The nanobody covered a largely hydrophobic surface of strands, helices and loops on its target, a VapC family toxin from a type II toxin-antitoxin system of an unclassified Nostoc.

Target sequence: MIVDPLNDILLSPASYWEIAIKVSIGKYQIPGNFETWMEHQIQVNELEILPIKVAHAAVIVTLPFHHKDPFDRLLVAQALTEKIPIISVDAALDNYPVTRYW

Starting nanobody: QVQLVESGGGSVQAGGSLRLSCVASGDTSSILFMGWFRQAPGKEREGVAALSVNLGTTYYADSVKGRFTVSLDNAKNTVYLQMNSLKPEDTALYYCAALVNTAEDPKDYNLEMYWGQGTQVTVSA

Predicted starting complex, target first:
Amino acid sequence: MIVDPLNDILLSPASYWEIAIKVSIGKYQIPGNFETWMEHQIQVNELEILPIKVAHAAVIVTLPFHHKDPFDRLLVAQALTEKIPIISVDAALDNYPVTRYW
Amino acid sequence: QVQLVESGGGSVQAGGSLRLSCVASGDTSSILFMGWFRQAPGKEREGVAALSVNLGTTYYADSVKGRFTVSLDNAKNTVYLQMNSLKPEDTALYYCAALVNTAEDPKDYNLEMYWGQGTQVTVSA
């Protein structure tokens, strides 16, 4: 999850992609249909989607491997490119020049 | 303002379980994340678990994955930490924490961390 100073909360497609994978392999449970549930969560929580740009992917090409999870690496790349903070329990992300909450 | 009150700490033998509770009160509608930190003597405070209030997704430090579970009862504004397979290394003062957006305009944000008083967990060998 990424927070933009111009919006309450930004949601990366990487985040709901990771949620979908976890649901598909039984690591996370949701009520009913994923598309309906996810769109409802986006609407009721007023989340804004932060699209994945080529510029974000380009950052990954040279991003040091302080963290190896591809979803977290994309979130870090988006945070670096857009100059916004990231919310994560993973202190390894402090090795990147990102502002981390938690 | 958000107030957080922890309970459930205590002493337990290695391999045992404890469940911590944290009740949030005050202006709780602006809470984005709730969860737990811990601080062992002589060490820095570290994040243990976080839960997104809006999505219900949970996140854990590597040291506790598979052993600890964070959960939320929205009706009671209470976050829990179920700690299983406890080790002496888990001995620490555990703090409930909340990440809150305190901005008056919902399009702006000012993120602040709120903390409880802490509850002691002691795991003996």

Residues are numbered sequentially along each chain, without an antibody numbering scheme, and all mutations were in the binder. Initially, CDR2 lay against the target's I19, Y28, Q41 and N45, while CDR1 and CDR3 met its I9, I87, Y101 and W102. All structures and effects described here came from computation, not experiment.

## Mutant 1

N54V and L55F, both in CDR2, were predicted to stabilize the complex relative to the start. V54 still rested on the target's N45 but gave up a hydrogen bond to it. F55 retained leucine's contacts with target residues M1, Q41 and L47 and its backbone hydrogen bond to Y28, and also reached L11, I19, W37 and M38. The ring probably filled this hydrophobic pocket more completely. Both mutations were carried forward.

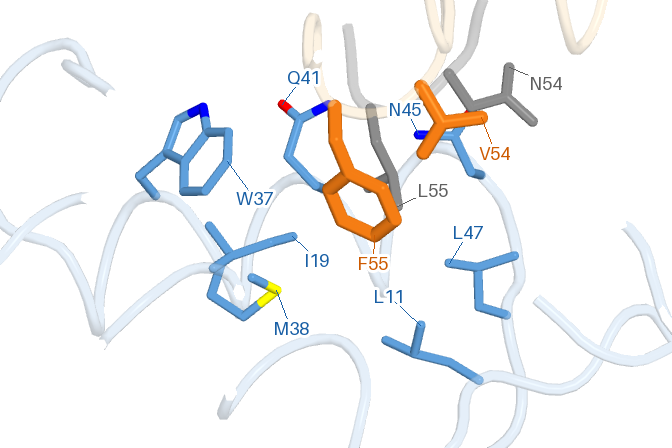
L55F and N54V near L11, W37, M38 and N45, with old side chains gray, new ones orange and target residues blue. These views use one predicted model apiece and draw its polar contacts as dashes; the text goes by what most predictions agree on, which may be fewer bonds.

## Mutant 2

Y59F in CDR2 with L99R in CDR3 was expected to hurt badly. Y59 had lain against the target's V89, and L99 against its I87 and W102, but the mutant could not be placed reliably. Burying a charge among those nonpolar groups may have been costly.

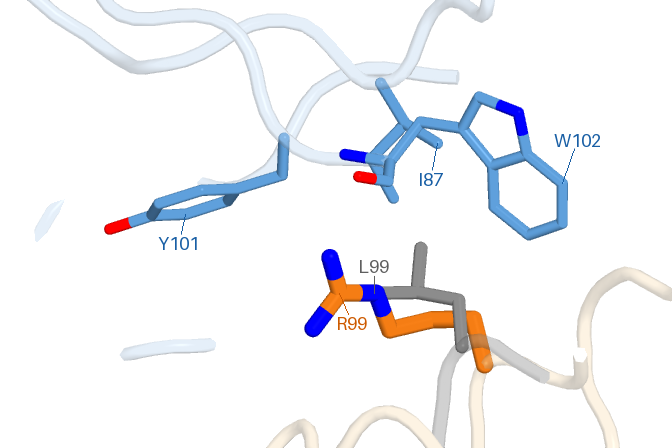
L99R beside the target's I87, Y101 and W102.

## Mutant 3

F55L, together with D108E in CDR3, was predicted to be harmful. Leucine kept the target's M1, Q41 and Y28 but lost the rest of the pocket, supporting the case for phenylalanine. E108 also lost the backbone hydrogen bond that D108 had made with the target's N7, so either change could have contributed.

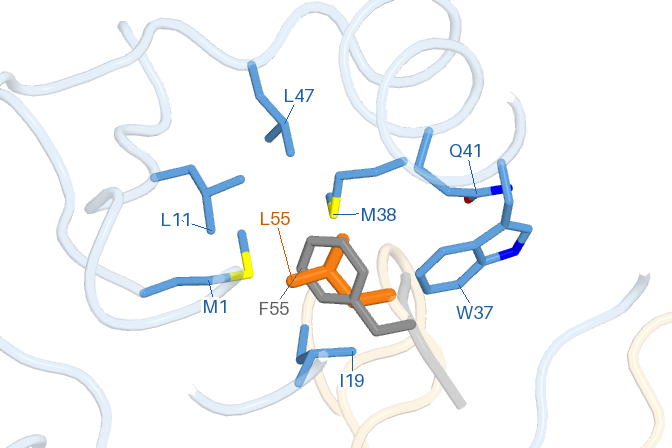
F55L among the target's L11, I19, W37 and M38.

## Mutant 4

The pairing of F55Y with A97L in CDR3 was predicted to destabilize the complex greatly. No dependable binding mode emerged. Tyrosine would bring a hydroxyl into the nonpolar pocket, while leucine might crowd the target's W102, which A97 had only grazed.

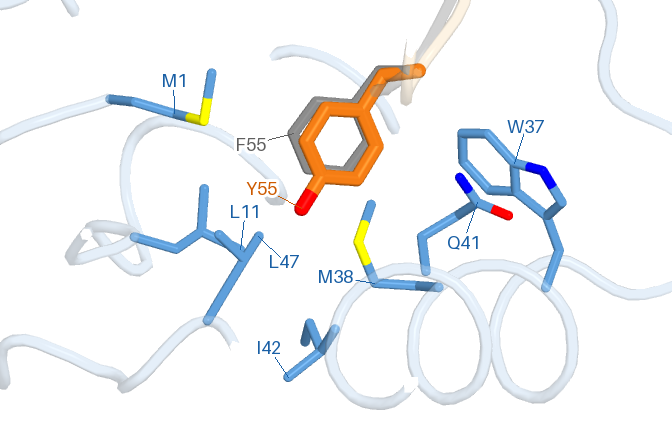
F55Y laid onto the earlier design's pose, near the target's L11, W37 and M38.

## Mutant 5

G35Y in CDR1 and F55W were expected to hurt severely, and the binder's position became uncertain. Both added bulk, one beside the target's W102 and the other in the pocket that F55 had occupied. Either site may have lacked room.

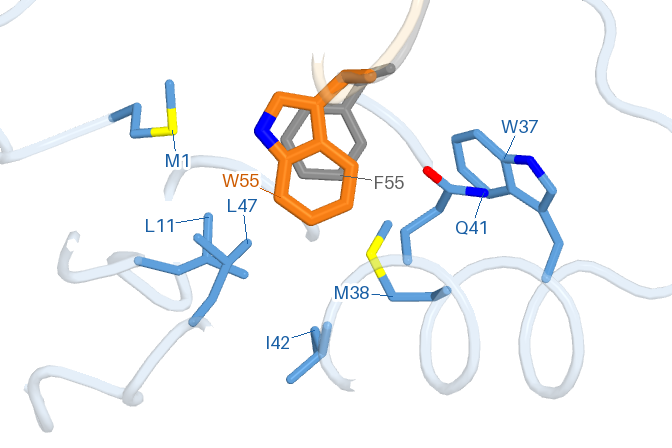
F55W near the target's M1, W37, M38 and L47.

## Mutant 6

Combining G56R and Y59W in CDR2 with L99M was predicted to be very harmful. The original residues had touched the target at Y28 (lightly), V89, and I87 and W102, respectively. With no credible model of the new complex, the contacts could not single out a cause.

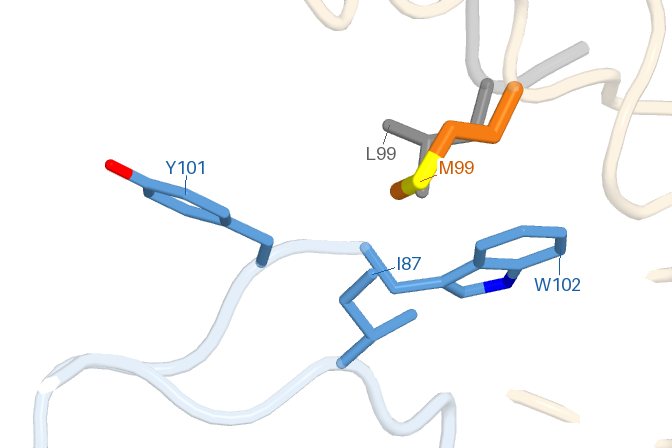
L99M facing the target's I87, Y101 and W102.

## Mutant 7

For G35T with Y109L in CDR3, the prediction was strong destabilization. Y109 had covered the target's V3, D4, P5 and N7, and the mutant had no well-defined placement. As with tyrosine earlier, a side chain at binder position 35 may have been hard to accommodate.

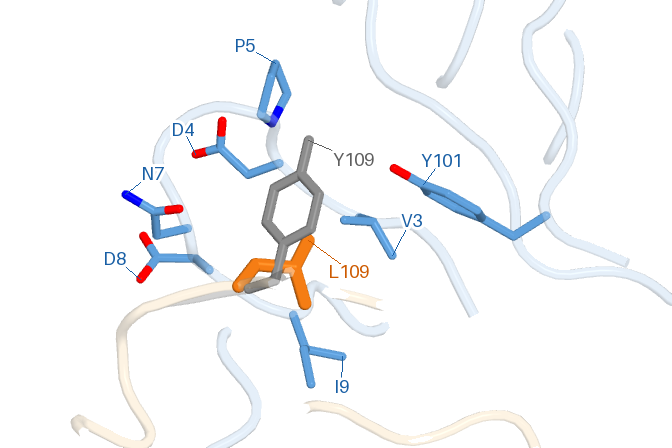
Y109L alongside the target's V3, D4, P5 and N7.

## Mutant 8

T57W in CDR2 and L99W were expected to do considerable harm. T57 had sat against the target's I19 and Y28, and L99 against its I87 and W102. The mutant found no convincing fit, perhaps because the tryptophans overfilled sites suited to smaller residues.

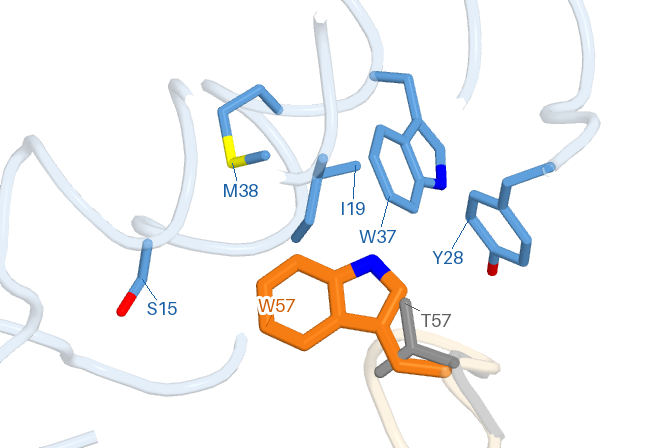
T57W laid onto the earlier design's pose, near the target's I19, Y28 and W37.

## Mutant 9

A50E in CDR2, paired with D108N, was predicted to destabilize the complex. E50 kept alanine's contacts and added hydrogen bonds to the target's W102 and the backbone of V89, whereas N108 lost the backbone bond to the target's N7. The new bonds may not have repaid that loss and the cost of stripping water from a carboxylate.

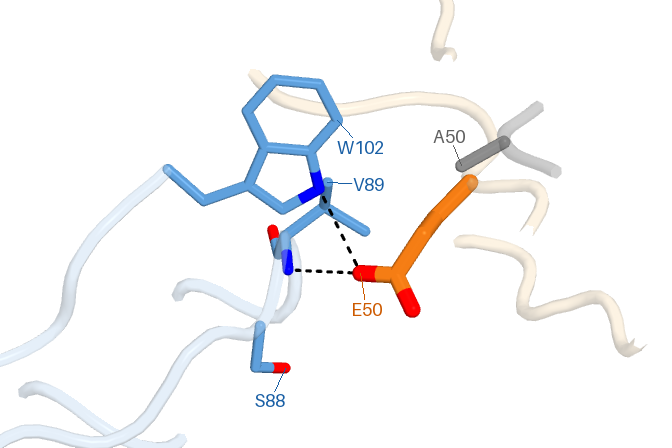
A50E next to the target's S88, V89 and W102.

## Mutant 10

A103G and Y109S, both in CDR3, were expected to help. Binder position 103 made no lasting contact before or after. Serine gave up tyrosine's contacts with the target's V3, D4 and P5, but hydrogen-bonded to the backbone of N7 and touched I9, which the binder's L111 now reached too. A small polar residue may have let the loop settle closer. This became the best design so far.

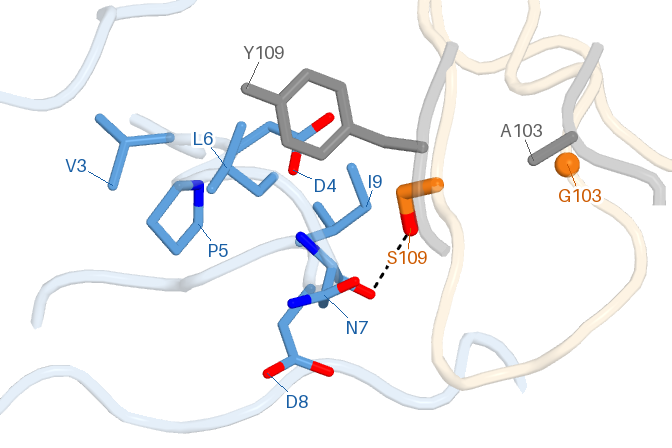
Y109S and A103G, with the target's V3, D4, N7 and I9.

## Mutant 11

Together, F55W, A97M and L99F were predicted to be highly harmful. The complex could not be modelled with confidence. All were enlargements, in the F55 pocket or beside the target's W102, so crowding was again plausible.

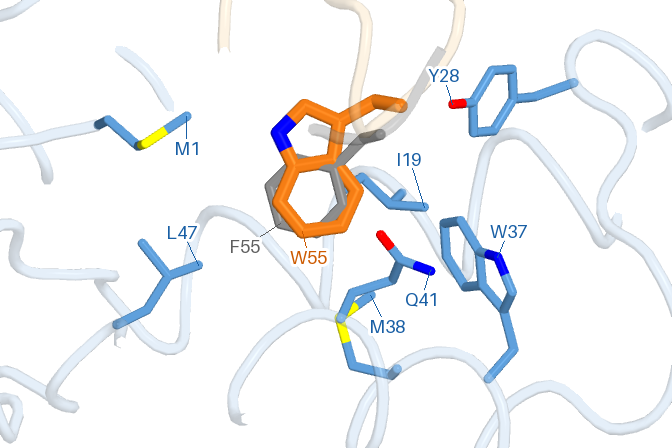
F55W amid the target's I19, Y28, W37 and M38.

## Mutant 12

L32F in CDR1 with N101G in CDR3 was expected to hurt substantially. F32 pressed on the target's I9, which leucine had only brushed, while G101 lost a faint contact with the same residue. The binder's S109 also lost its hydrogen bond to the target's N7. These modest shifts did not fully explain so large an effect.

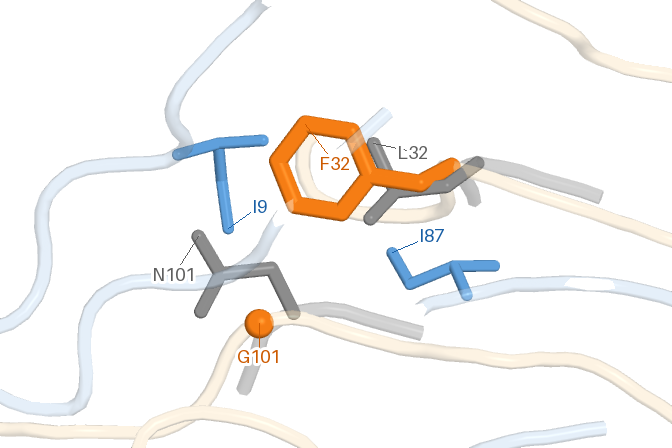
L32F and N101G, with the target's I9 and I87.

## Mutant 13

Strong destabilization was predicted for V54I with L99Q, which left the binding mode unresolved. Isoleucine added only a carbon beside the target's N45. Glutamine, the likelier cause, put a polar amide where leucine had met the target's I87, Y101 and W102.

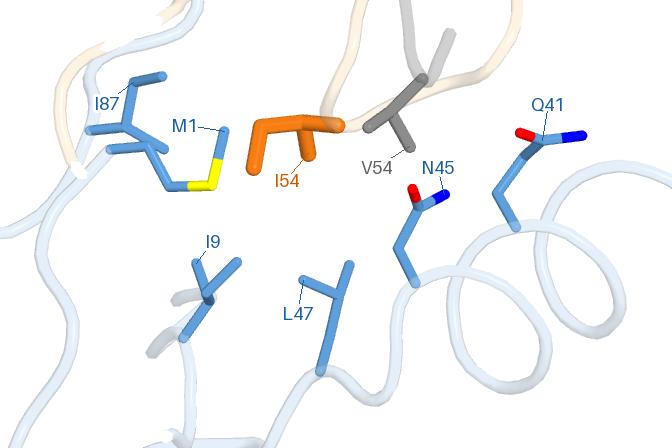
V54I near the target's M1, Q41 and N45.

## Mutant 14

V54G and S109R were predicted to be harmful. Glycine barely reached the target's N45, on which valine had rested. Arginine formed a salt bridge with the target's E46 and bonded to N7 through its own backbone, but lost serine's contact with I9. The lost packing may have outweighed the charge pair.

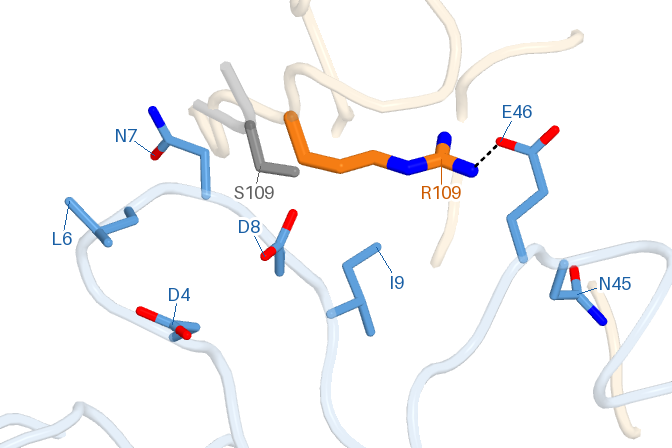
S109R near the target's N7, I9, N45 and E46.

## Mutant 15

S109R, this time with M113Q in CDR3, was expected to hurt. Arginine again paired with the target's E46 and left I9, while Q113 stayed against the target's W102 with a more polar side chain. The shared result cast suspicion on R109, although it was never tested alone.

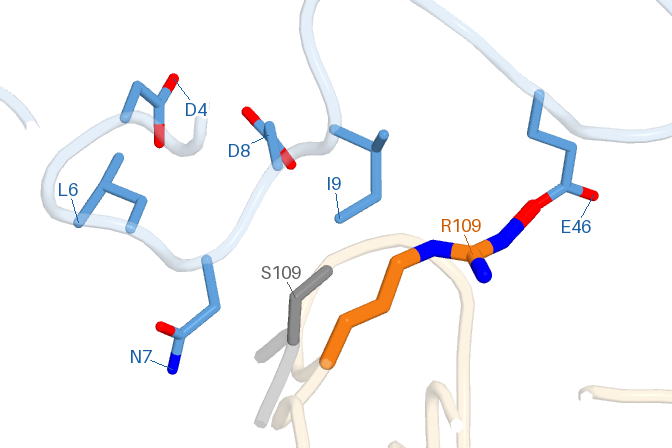
S109R with the target's N7, D8, I9 and E46.

## Mutant 16

L32E plus M113V was predicted to destabilize the complex markedly, and no trustworthy arrangement was found. Glutamate would place a charge near the target's hydrophobic I9 and I87, and valine might fall short of its W102, which methionine had reached.

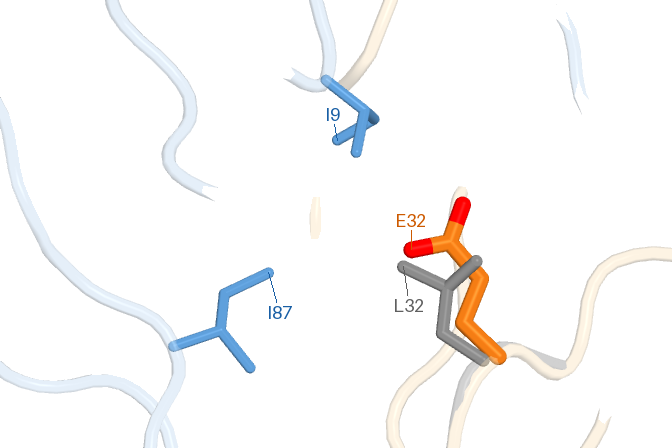
L32E laid onto the earlier design's pose, beside the target's I9 and I87.

## Mutant 17

S30R in CDR1, with D105N and L111V in CDR3, was predicted to be helpful. S30 had made no steady contact, but arginine formed a salt bridge with the target's E46. Binder position 105 stayed clear of the target. V111 kept the target's Y101 and exchanged I9 and I87 for V3. Reaching E46 from a previously unused position may have explained the gain, though no mutation was isolated. All were kept.

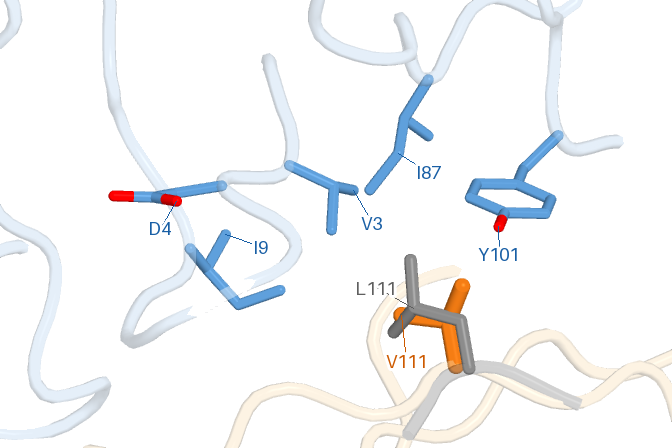
L111V among the target's V3, I9, I87 and Y101.

## The overall best design

Mutant 17 was the best overall and was predicted to form a far more favorable complex than the start, with a confidently modelled interface. It carried S30R, N54V, L55F, A103G, D105N, Y109S and L111V.

Final sequence: QVQLVESGGGSVQAGGSLRLSCVASGDTSRILFMGWFRQAPGKEREGVAALSVVFGTTYYADSVKGRFTVSLDNAKNTVYLQMNSLKPEDTALYYCAALVNTGENPKDSNVEMYWGQGTQVTVSA

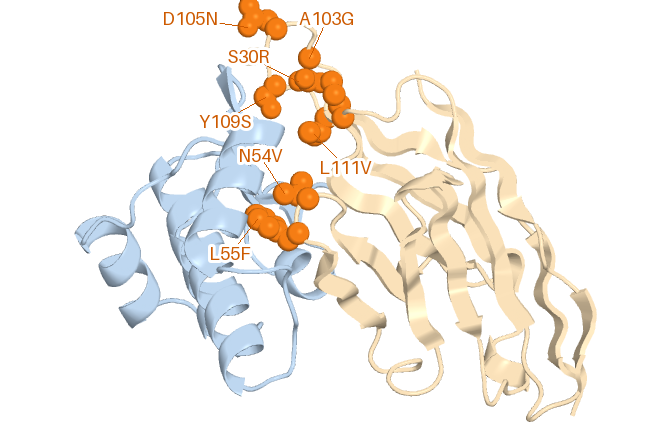
The whole final complex, with the target pale blue, the binder pale orange and side chains that differ from the start as orange spheres.

## What the target wanted

The predictions favored close hydrophobic packing at two sites. The target pocket lined by M1, L11, I19, W37, M38 and Q41 was best served by phenylalanine at binder position 55, with V54 alongside. The target's I87, V89, Y101 and W102 were covered by the binder's F33, F37, A50, Y59, L99, V111 and M113. Every mutant that replaced L99 fared much worse, suggesting a need for a compact, branched, nonpolar side chain there.

Around these sites, the predictions favored a small polar residue at binder position 109, hydrogen-bonding to the target's N7 backbone, and arginine at position 30, pairing with the target's E46. They argued against enlarging the binder's F55, G35 or A97, putting charged or polar groups against the hydrophobic surface, and trading packing for a salt bridge. Because the mutations always came in groups, these preferences remained inferences.